# Reading an antibody interface on a bacterial peptidylprolyl isomerase

## The site and its chemistry

The target was a bacterial peptidylprolyl isomerase, a family of enzymes that help proteins fold by isomerizing the peptide bond before proline. The site posed a mixed chemical problem. Greasy residues (L10, M12, L64, M72, F76, F96) lay close to charged ones (R18, R59, D95), and loops offered backbone groups that could hydrogen bond. A binder therefore had to bury nonpolar side chains without leaving charges unanswered.

No laboratory measurement stands behind this account: the structures were computed, and so was each verdict, from how a structure prediction model rated the interface.

The binder was an antibody Fv. H: marks its heavy chain, L: its light chain, and residues are numbered sequentially along each chain; unprefixed residues belong to the target.

Target: MSQVRASHILLMYKGSMRSTATRSKDEALQQITDLKSQIDSGADFADLARKHSDCPSSRSGGDLGSFGKGQMVKPFEDATYSMEVGHTSGIVETDFGYHLIQRTG

Starting binder, the first baseline: VH: EVQLVESGGGLVQPGGSLRLSCAASGFTLSDYIIHWVRQAPGKGLEWVASIKSSLGSTSYADSVKGRFTISADTSKNTAYLQMNSLRAEDTAVYYCARESRTKDYFDFDYWGQGTLVTVSS VL: DIQMTQSPSSLSASVGDRVTITCRASQSIGDELAWYQQKPGKAPKLLIYSATTLQSGVPSRFSGSRSGTDFTLTISSLQPEDFATYYCQQSKFLSPGRITFGQGTKVEIK

## CDR-H1, CDR-H3 and the middle of CDR-L3

Step 1 combined H:I33->W/L:L94->W. H:I33, in CDR-H1, rested against M17. L:L94, in CDR-L3, sat among H8, L64, M72, F76 and F96, and its backbone paired with that of V73. Evaluated together, the mutations gave a binder predicted to bind much more weakly than the baseline, which stayed unchanged. The model could not place the variant reliably, so there were no new contacts to interpret. Tryptophan is much bulkier than isoleucine or leucine and may not have fitted, but the pair cannot be separated.

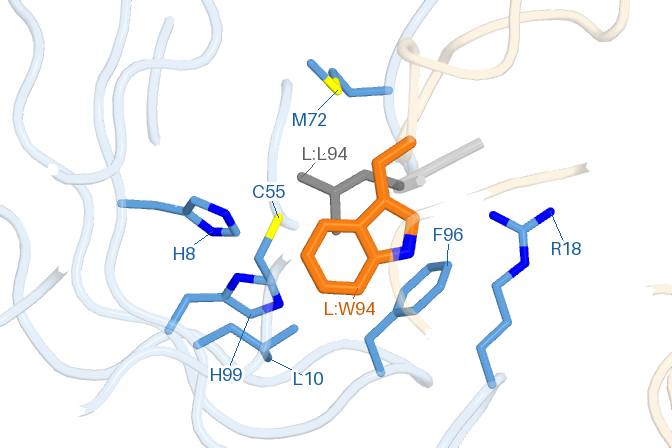
L:L94->W laid onto the earlier design's pose, with the old side chain gray, the new one orange and the target's residues, including H8, M72 and F96, blue. In every panel, a dashed line is a polar contact in that particular model; the text counts only contacts that most of the models share.

Step 2 was a single mutation, H:F106->Y, in CDR-H3. The phenylalanine lay against R18. The predicted binding outlook was neutral, about level with the baseline, and the mutation was not carried forward. The tyrosine still lay against R18, probably because it kept the aromatic ring; its added hydroxyl brought no new contact.

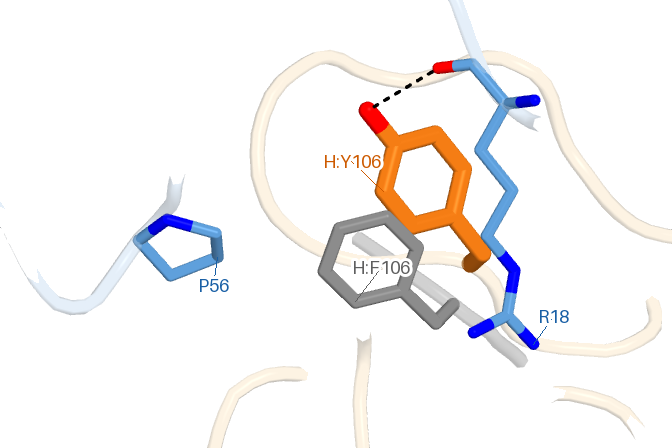
H:F106->Y near R18 and P56.

Step 3 paired H:R101->Y/L:F93->D. H:R101, in CDR-H3, was only near S19 and T20. L:F93, in CDR-L3, was far more engaged: it nestled among L10, M12, R18, C55, P56 and F96, and its backbone hydrogen bonded to R18. Compared with the baseline, the pair was predicted to reduce affinity greatly, and it was dropped. Again no dependable placement emerged. A negatively charged aspartate is a poor substitute for an aromatic ring in largely nonpolar surroundings, which may have contributed, though the tyrosine's share was unknown.

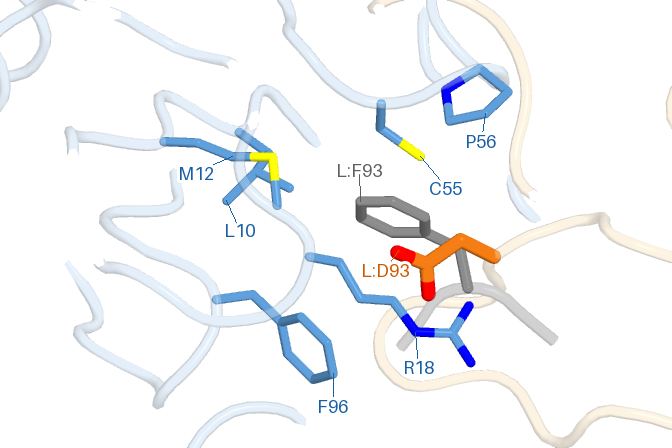
L:F93->D among L10, M12, R18, C55, P56 and F96.

## CDR-H2, with CDR-L1 and CDR-L3

Step 4 made the mutations H:K52->I/H:L55->W/L:Q27->L. In CDR-H2, H:K52 lay along M17 and H:L55 touched S16 and M17. In CDR-L1, L:Q27 hydrogen bonded to Q71. With all three changed, predicted binding weakened greatly, and the baseline stood. The variant's position was too uncertain to read. Leucine cannot make glutamine's side-chain hydrogen bond, so that loss may have mattered, but nothing here isolated it.

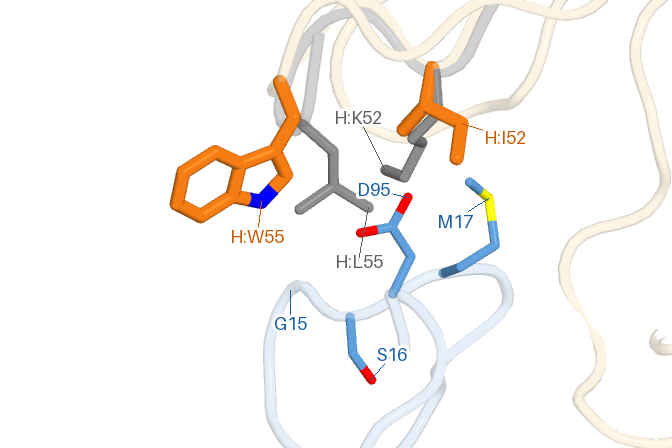
H:L55->W and H:K52->I laid onto the earlier design's pose, near G15, S16, M17 and D95.

Step 5 brought H:L55->I/L:F93->Y/L:L94->I. These were the CDR-H2 leucine against S16 and M17, and the neighboring CDR-L3 residues in the greasy part of the site. Following these mutations, the binder was modelled as binding much more weakly, and the baseline was kept. There was no trustworthy arrangement to examine. The substitutions look mild, but tyrosine adds a polar hydroxyl and isoleucine has a different shape from leucine; either might have disturbed tight packing.

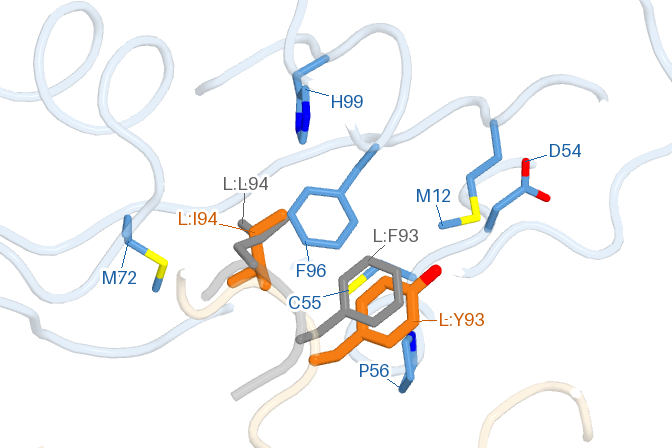
L:F93->Y and L:L94->I, with M12, C55, P56, M72 and F96 among the target residues drawn.

Step 6 tested H:I33->Y/L:K92->M. H:I33 touched M17. L:K92, in CDR-L3, lay against M72, and its backbone hydrogen bonded to R18. Evaluated against the baseline, this binder was predicted to bind more weakly, and it was set aside. H:Y33 moved its contact from M17 to R18, while L:M92 made only faint contact with L64 and M72. Elsewhere, H:K52 left M17, H:S57 lost its hydrogen bond to D95 and L:S91 lost its own to R18. New contacts from H:L55 to G15, H:K103 to the backbone of S53 and L:S28 to G65 evidently did not compensate. The lost polar contacts may explain the decline, but the two mutations' effects remained mixed.

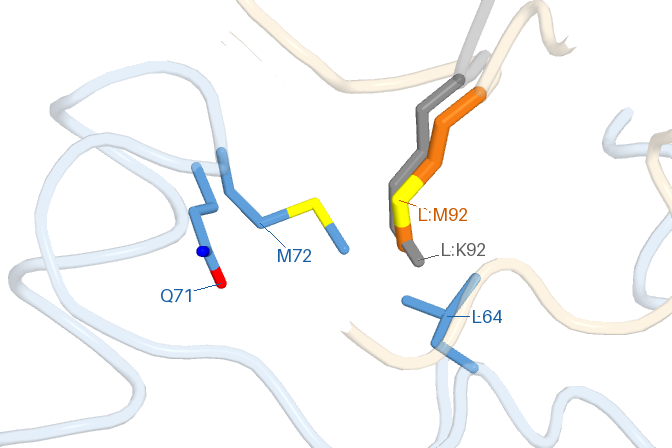
L:K92->M near L64, Q71 and M72.

Step 7 joined H:S57->K/H:F106->Y. H:S57, in CDR-H2, hydrogen bonded to D95, and H:F106 lay against R18. The predicted binding outlook was positive, better than the baseline, so both mutations were carried forward. H:K57 formed a salt bridge with D95 and also rested against M17; H:Y106 kept its place on R18, while L:F93 lost touch with L10. Since H:F106->Y had been about neutral by itself on this same baseline, the gain probably came mainly from the lysine, whose positive charge suits D95.

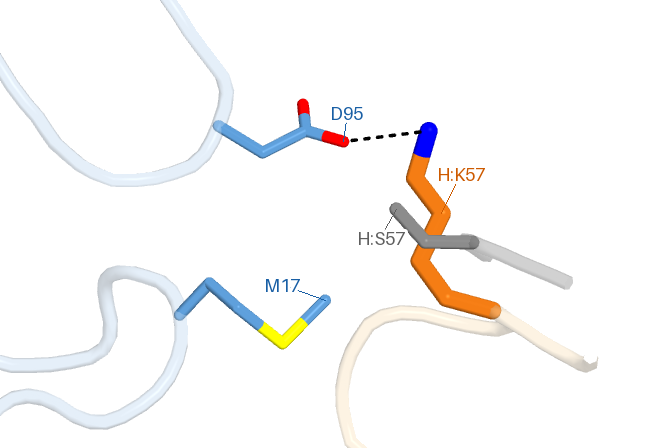
H:S57->K beside M17 and D95.

## CDR-H3 and CDR-L1

Step 8 changed only H:R101->Y in CDR-H3. In the new baseline, the arginine's side chain hydrogen bonded to the backbone of S19. Compared with the baseline, the mutation was predicted to reduce affinity, so arginine stayed. The tyrosine lay against R18 and T20 instead, and L:F93 regained L10. Losing the arginine's hydrogen bond is a plausible reason, and here no second mutation clouded the picture.

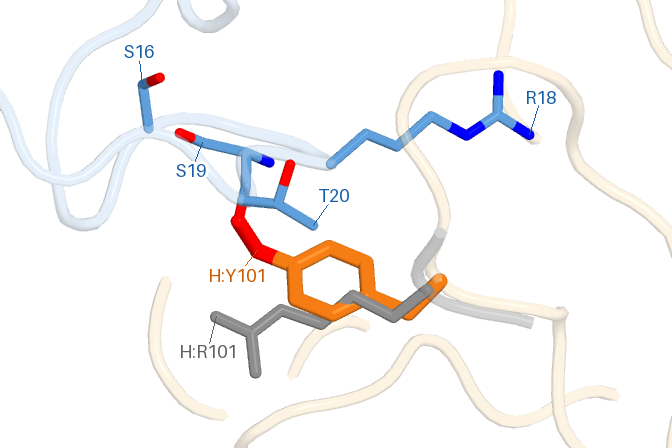
H:R101->Y near S16, R18, S19 and T20.

Step 9 was L:G30->V, in CDR-L1. The glycine, which has no side chain beyond a hydrogen, made no steady contact with the target. With valine there, predicted binding improved, and the mutation joined the baseline. L:V30 reached D63 and L64. Nearby, L:Q27 gained a side-chain hydrogen bond to the backbone of S66, and L:S28 paired with S66 backbone to backbone; H:I33 also touched R18. The likely benefit was a nonpolar side chain covering L64 where there had been none.

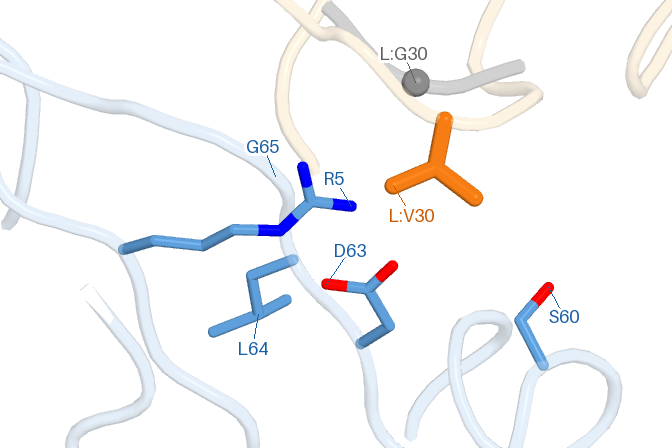
L:G30->V near D63, L64 and G65.

## CDR-H2, CDR-H3 and CDR-L3 together

Step 10 combined H:L55->I/H:R101->L/L:L94->I. H:L55 touched M17, H:R101 held the backbone of S19, and L:L94 sat among H8, M72, F76, F96 and H99. Following these mutations, the binder was predicted to bind much more weakly, and the baseline stood. Both isoleucines kept their predecessors' side-chain neighbors, and L:I94 even paired with the backbone of V73. H:L101, however, lay against R18 and T20 without the bond to S19, L:S95 lost its side-chain hydrogen bond to the backbone of Q71, and L:P96 exchanged R18 and F96 for M72. The lost hydrogen bonds may have contributed, but the contacts do not fully account for so large a drop.

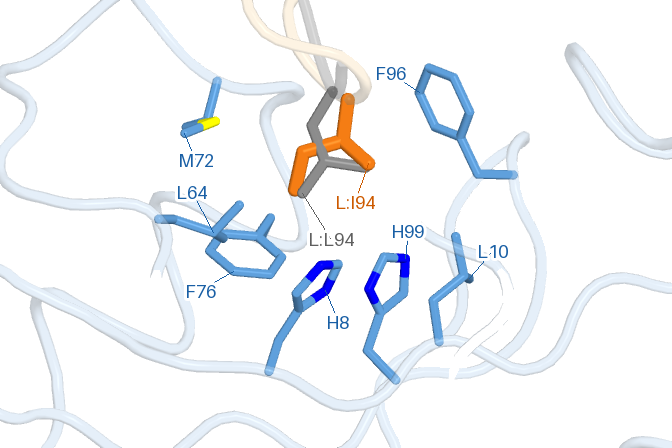
L:L94->I among H8, L10, L64, M72, F76, F96 and H99.

Step 11 made H:L55->Y/H:R101->Y/L:K92->N. H:L55 still touched M17 and H:R101 still bonded to S19. L:K92 lay against M72, and its side chain now hydrogen bonded to the backbones of L64 and S66. Evaluated as a set, these mutations gave a binder predicted to bind much more weakly than the baseline, and none was kept. The model offered no reliable placement. H:R101->Y had already been unfavorable alone, so it may have contributed; asparagine is also shorter than lysine and may not have reached as far.

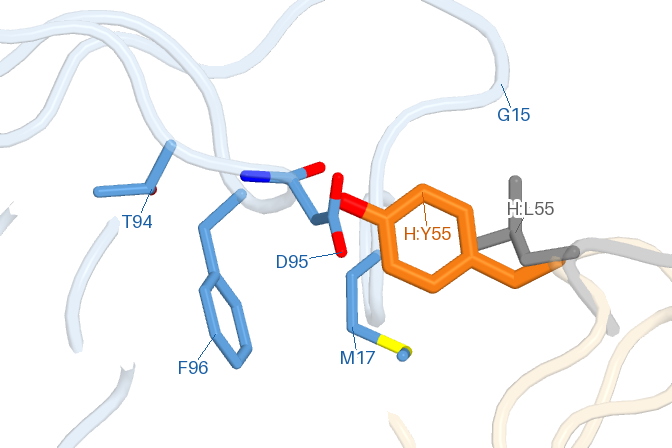
H:L55->Y laid onto the earlier design's pose, near G15, M17, D95 and F96.

## The later positions of CDR-L3

Step 12 changed L:R98->L, near the end of CDR-L3. The arginine's side chain hydrogen bonded to the backbone of G70. The predicted binding outlook was positive, ahead of the baseline, and leucine was carried forward. L:L98 touched Q71 instead. The contacts do not readily explain why giving up a hydrogen bond helped.

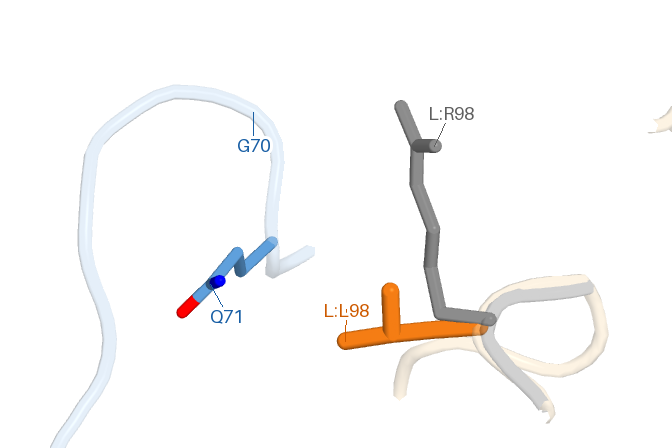
L:R98->L near G70 and Q71.

Step 13 introduced L:V30->I/L:K92->L/L:P96->F. L:V30 covered D63 and L64. L:K92 bonded to R18 through its backbone and to the backbones of L64 and S66 through its side chain, besides touching M72. L:P96 lay against R18 and the target's F96. Compared with the baseline, the trio was predicted to enhance affinity, and all of it was carried forward. L:I30 kept L64, L:L92 moved to Q71, and L:F96 settled on M17. L:L94 paired with the backbone of V73, and the backbone of L:S95 bonded to R18. In exchange, H:Y106 left P56, L:S50 lost a hydrogen bond to R59 and L:L98 left Q71. Greater nonpolar contact with M17 may have helped, but no single mutation can claim the gain.

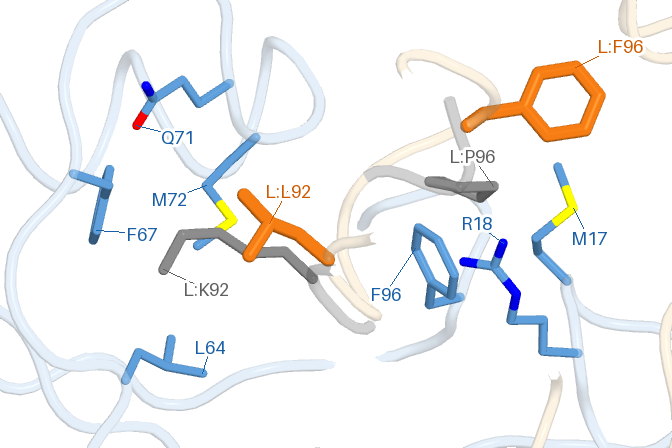
L:K92->L and L:P96->F, with M17, R18, L64, Q71, M72 and F96 among the target residues drawn.

## Both chains around M17, R18 and Q71

Step 14 combined H:L55->K/H:E99->W/L:L94->I. H:L55 touched M17. H:E99, in CDR-H3, formed a salt bridge with R18. L:L94 contacted H8, L64, M72, F76, F96 and H99 and paired with V73. With these mutations, predicted binding weakened greatly, and they were discarded. H:K55 kept M17 and added a hydrogen bond to the backbone of G15, but H:W99 merely lay against R18, and L:I94 lost L64, H99 and the V73 pairing. L:S95 also lost its hydrogen bonds to R18 and Q71. Replacing glutamate removed the charge that answered R18, a likely but not isolated cause.

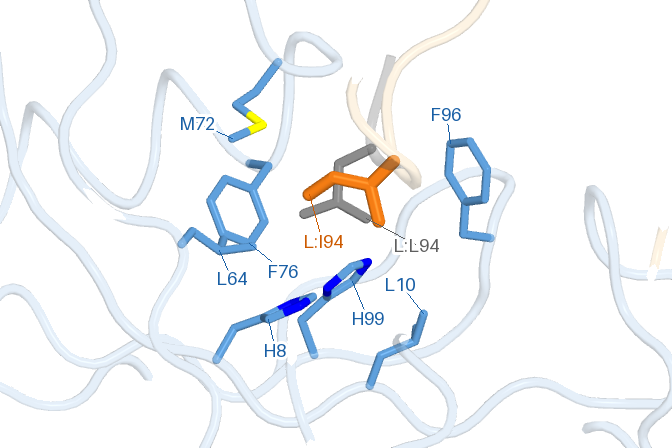
L:L94->I among H8, L10, L64, M72, F76, F96 and H99.

Step 15 paired H:Y106->W/L:F96->Y. H:Y106 lay against R18, and L:F96 against M17. Following these mutations, the binder was predicted to bind more weakly, so the baseline was retained. Yet H:W106 touched both R18 and P56, and L:Y96 reached M17, V73 and the target's F96 while hydrogen bonding to D95. H:I33 did lose R18, but overall the contacts do not explain the decline.

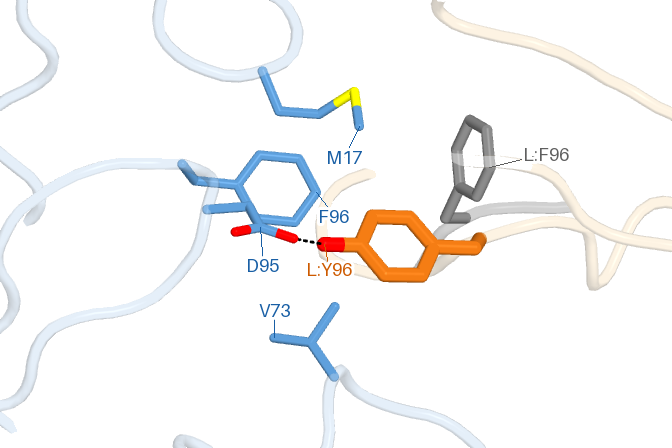
L:F96->Y near M17, V73, D95 and the target's F96.

Step 16 was L:S95->E alone, in CDR-L3. The serine's backbone hydrogen bonded to R18, and its side chain to the backbone of Q71. Evaluated against the baseline, this binder was predicted to bind much more weakly, and serine stayed. L:E95 came near R18, Q71, M72, V73 and F96 without a firm contact to any, and L:I30 lost L64. The larger, charged glutamate probably could not take over the small serine's place.

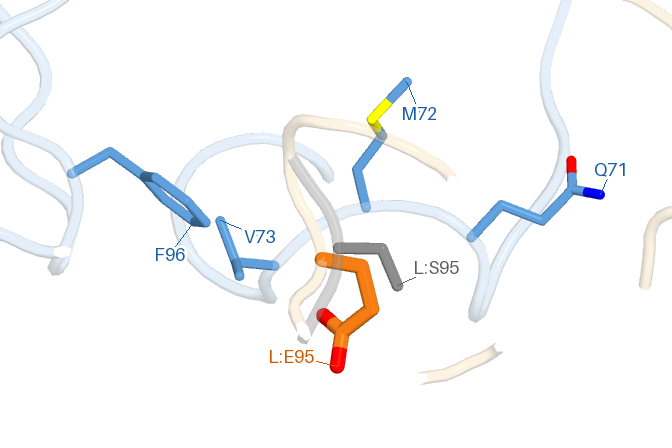
L:S95->E near Q71, M72, V73 and F96.

The best design overall was therefore the one from step 13, predicted to bind far better than the start.

Final binder: VH: EVQLVESGGGLVQPGGSLRLSCAASGFTLSDYIIHWVRQAPGKGLEWVASIKSSLGKTSYADSVKGRFTISADTSKNTAYLQMNSLRAEDTAVYYCARESRTKDYYDFDYWGQGTLVTVSS VL: DIQMTQSPSSLSASVGDRVTITCRASQSIIDELAWYQQKPGKAPKLLIYSATTLQSGVPSRFSGSRSGTDFTLTISSLQPEDFATYYCQQSLFLSFGLITFGQGTKVEIK

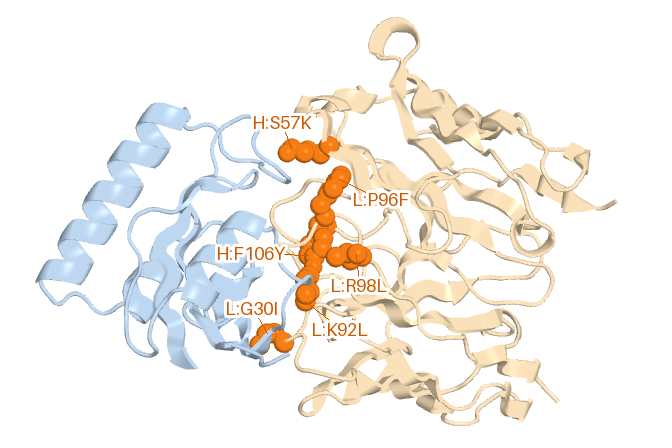
The whole final complex, with the target pale blue, the binder pale orange and the side chains that differ from the start shown as orange spheres.

## What this target wants from a binder

The predictions favored a nonpolar center in CDR-L3. L:F93 and L:L94 filled the greasy part of the site, and every set that replaced either one fared much worse, although neither was tested alone. Beside them, L:S95 should stay small and polar: glutamate there was strongly unfavorable by itself.

Around that center, charges needed partners. Lysine at H:57 suited D95, and arginine at H:101 was better than tyrosine, plausibly for its bond to S19. Glutamate at H:99 answered R18, though its replacement was tested only in company. At H:106, phenylalanine and tyrosine were about equivalent.

On the light chain, a branched nonpolar residue at L:30 helped cover L64, with valine better than glycine, and leucine at L:98 was better than arginine. Leucine at L:92 and phenylalanine at L:96 belonged to a favorable set, so their separate worth is unsettled. Leucine at H:55 and isoleucine at H:33 sat by M17; their replacements appeared only in unfavorable combinations, which advises caution rather than proving a rule.

What the predictions counseled against was acid in the CDR-L3 center, loss of the charge facing R18, and the assumption that more contacts must mean tighter binding.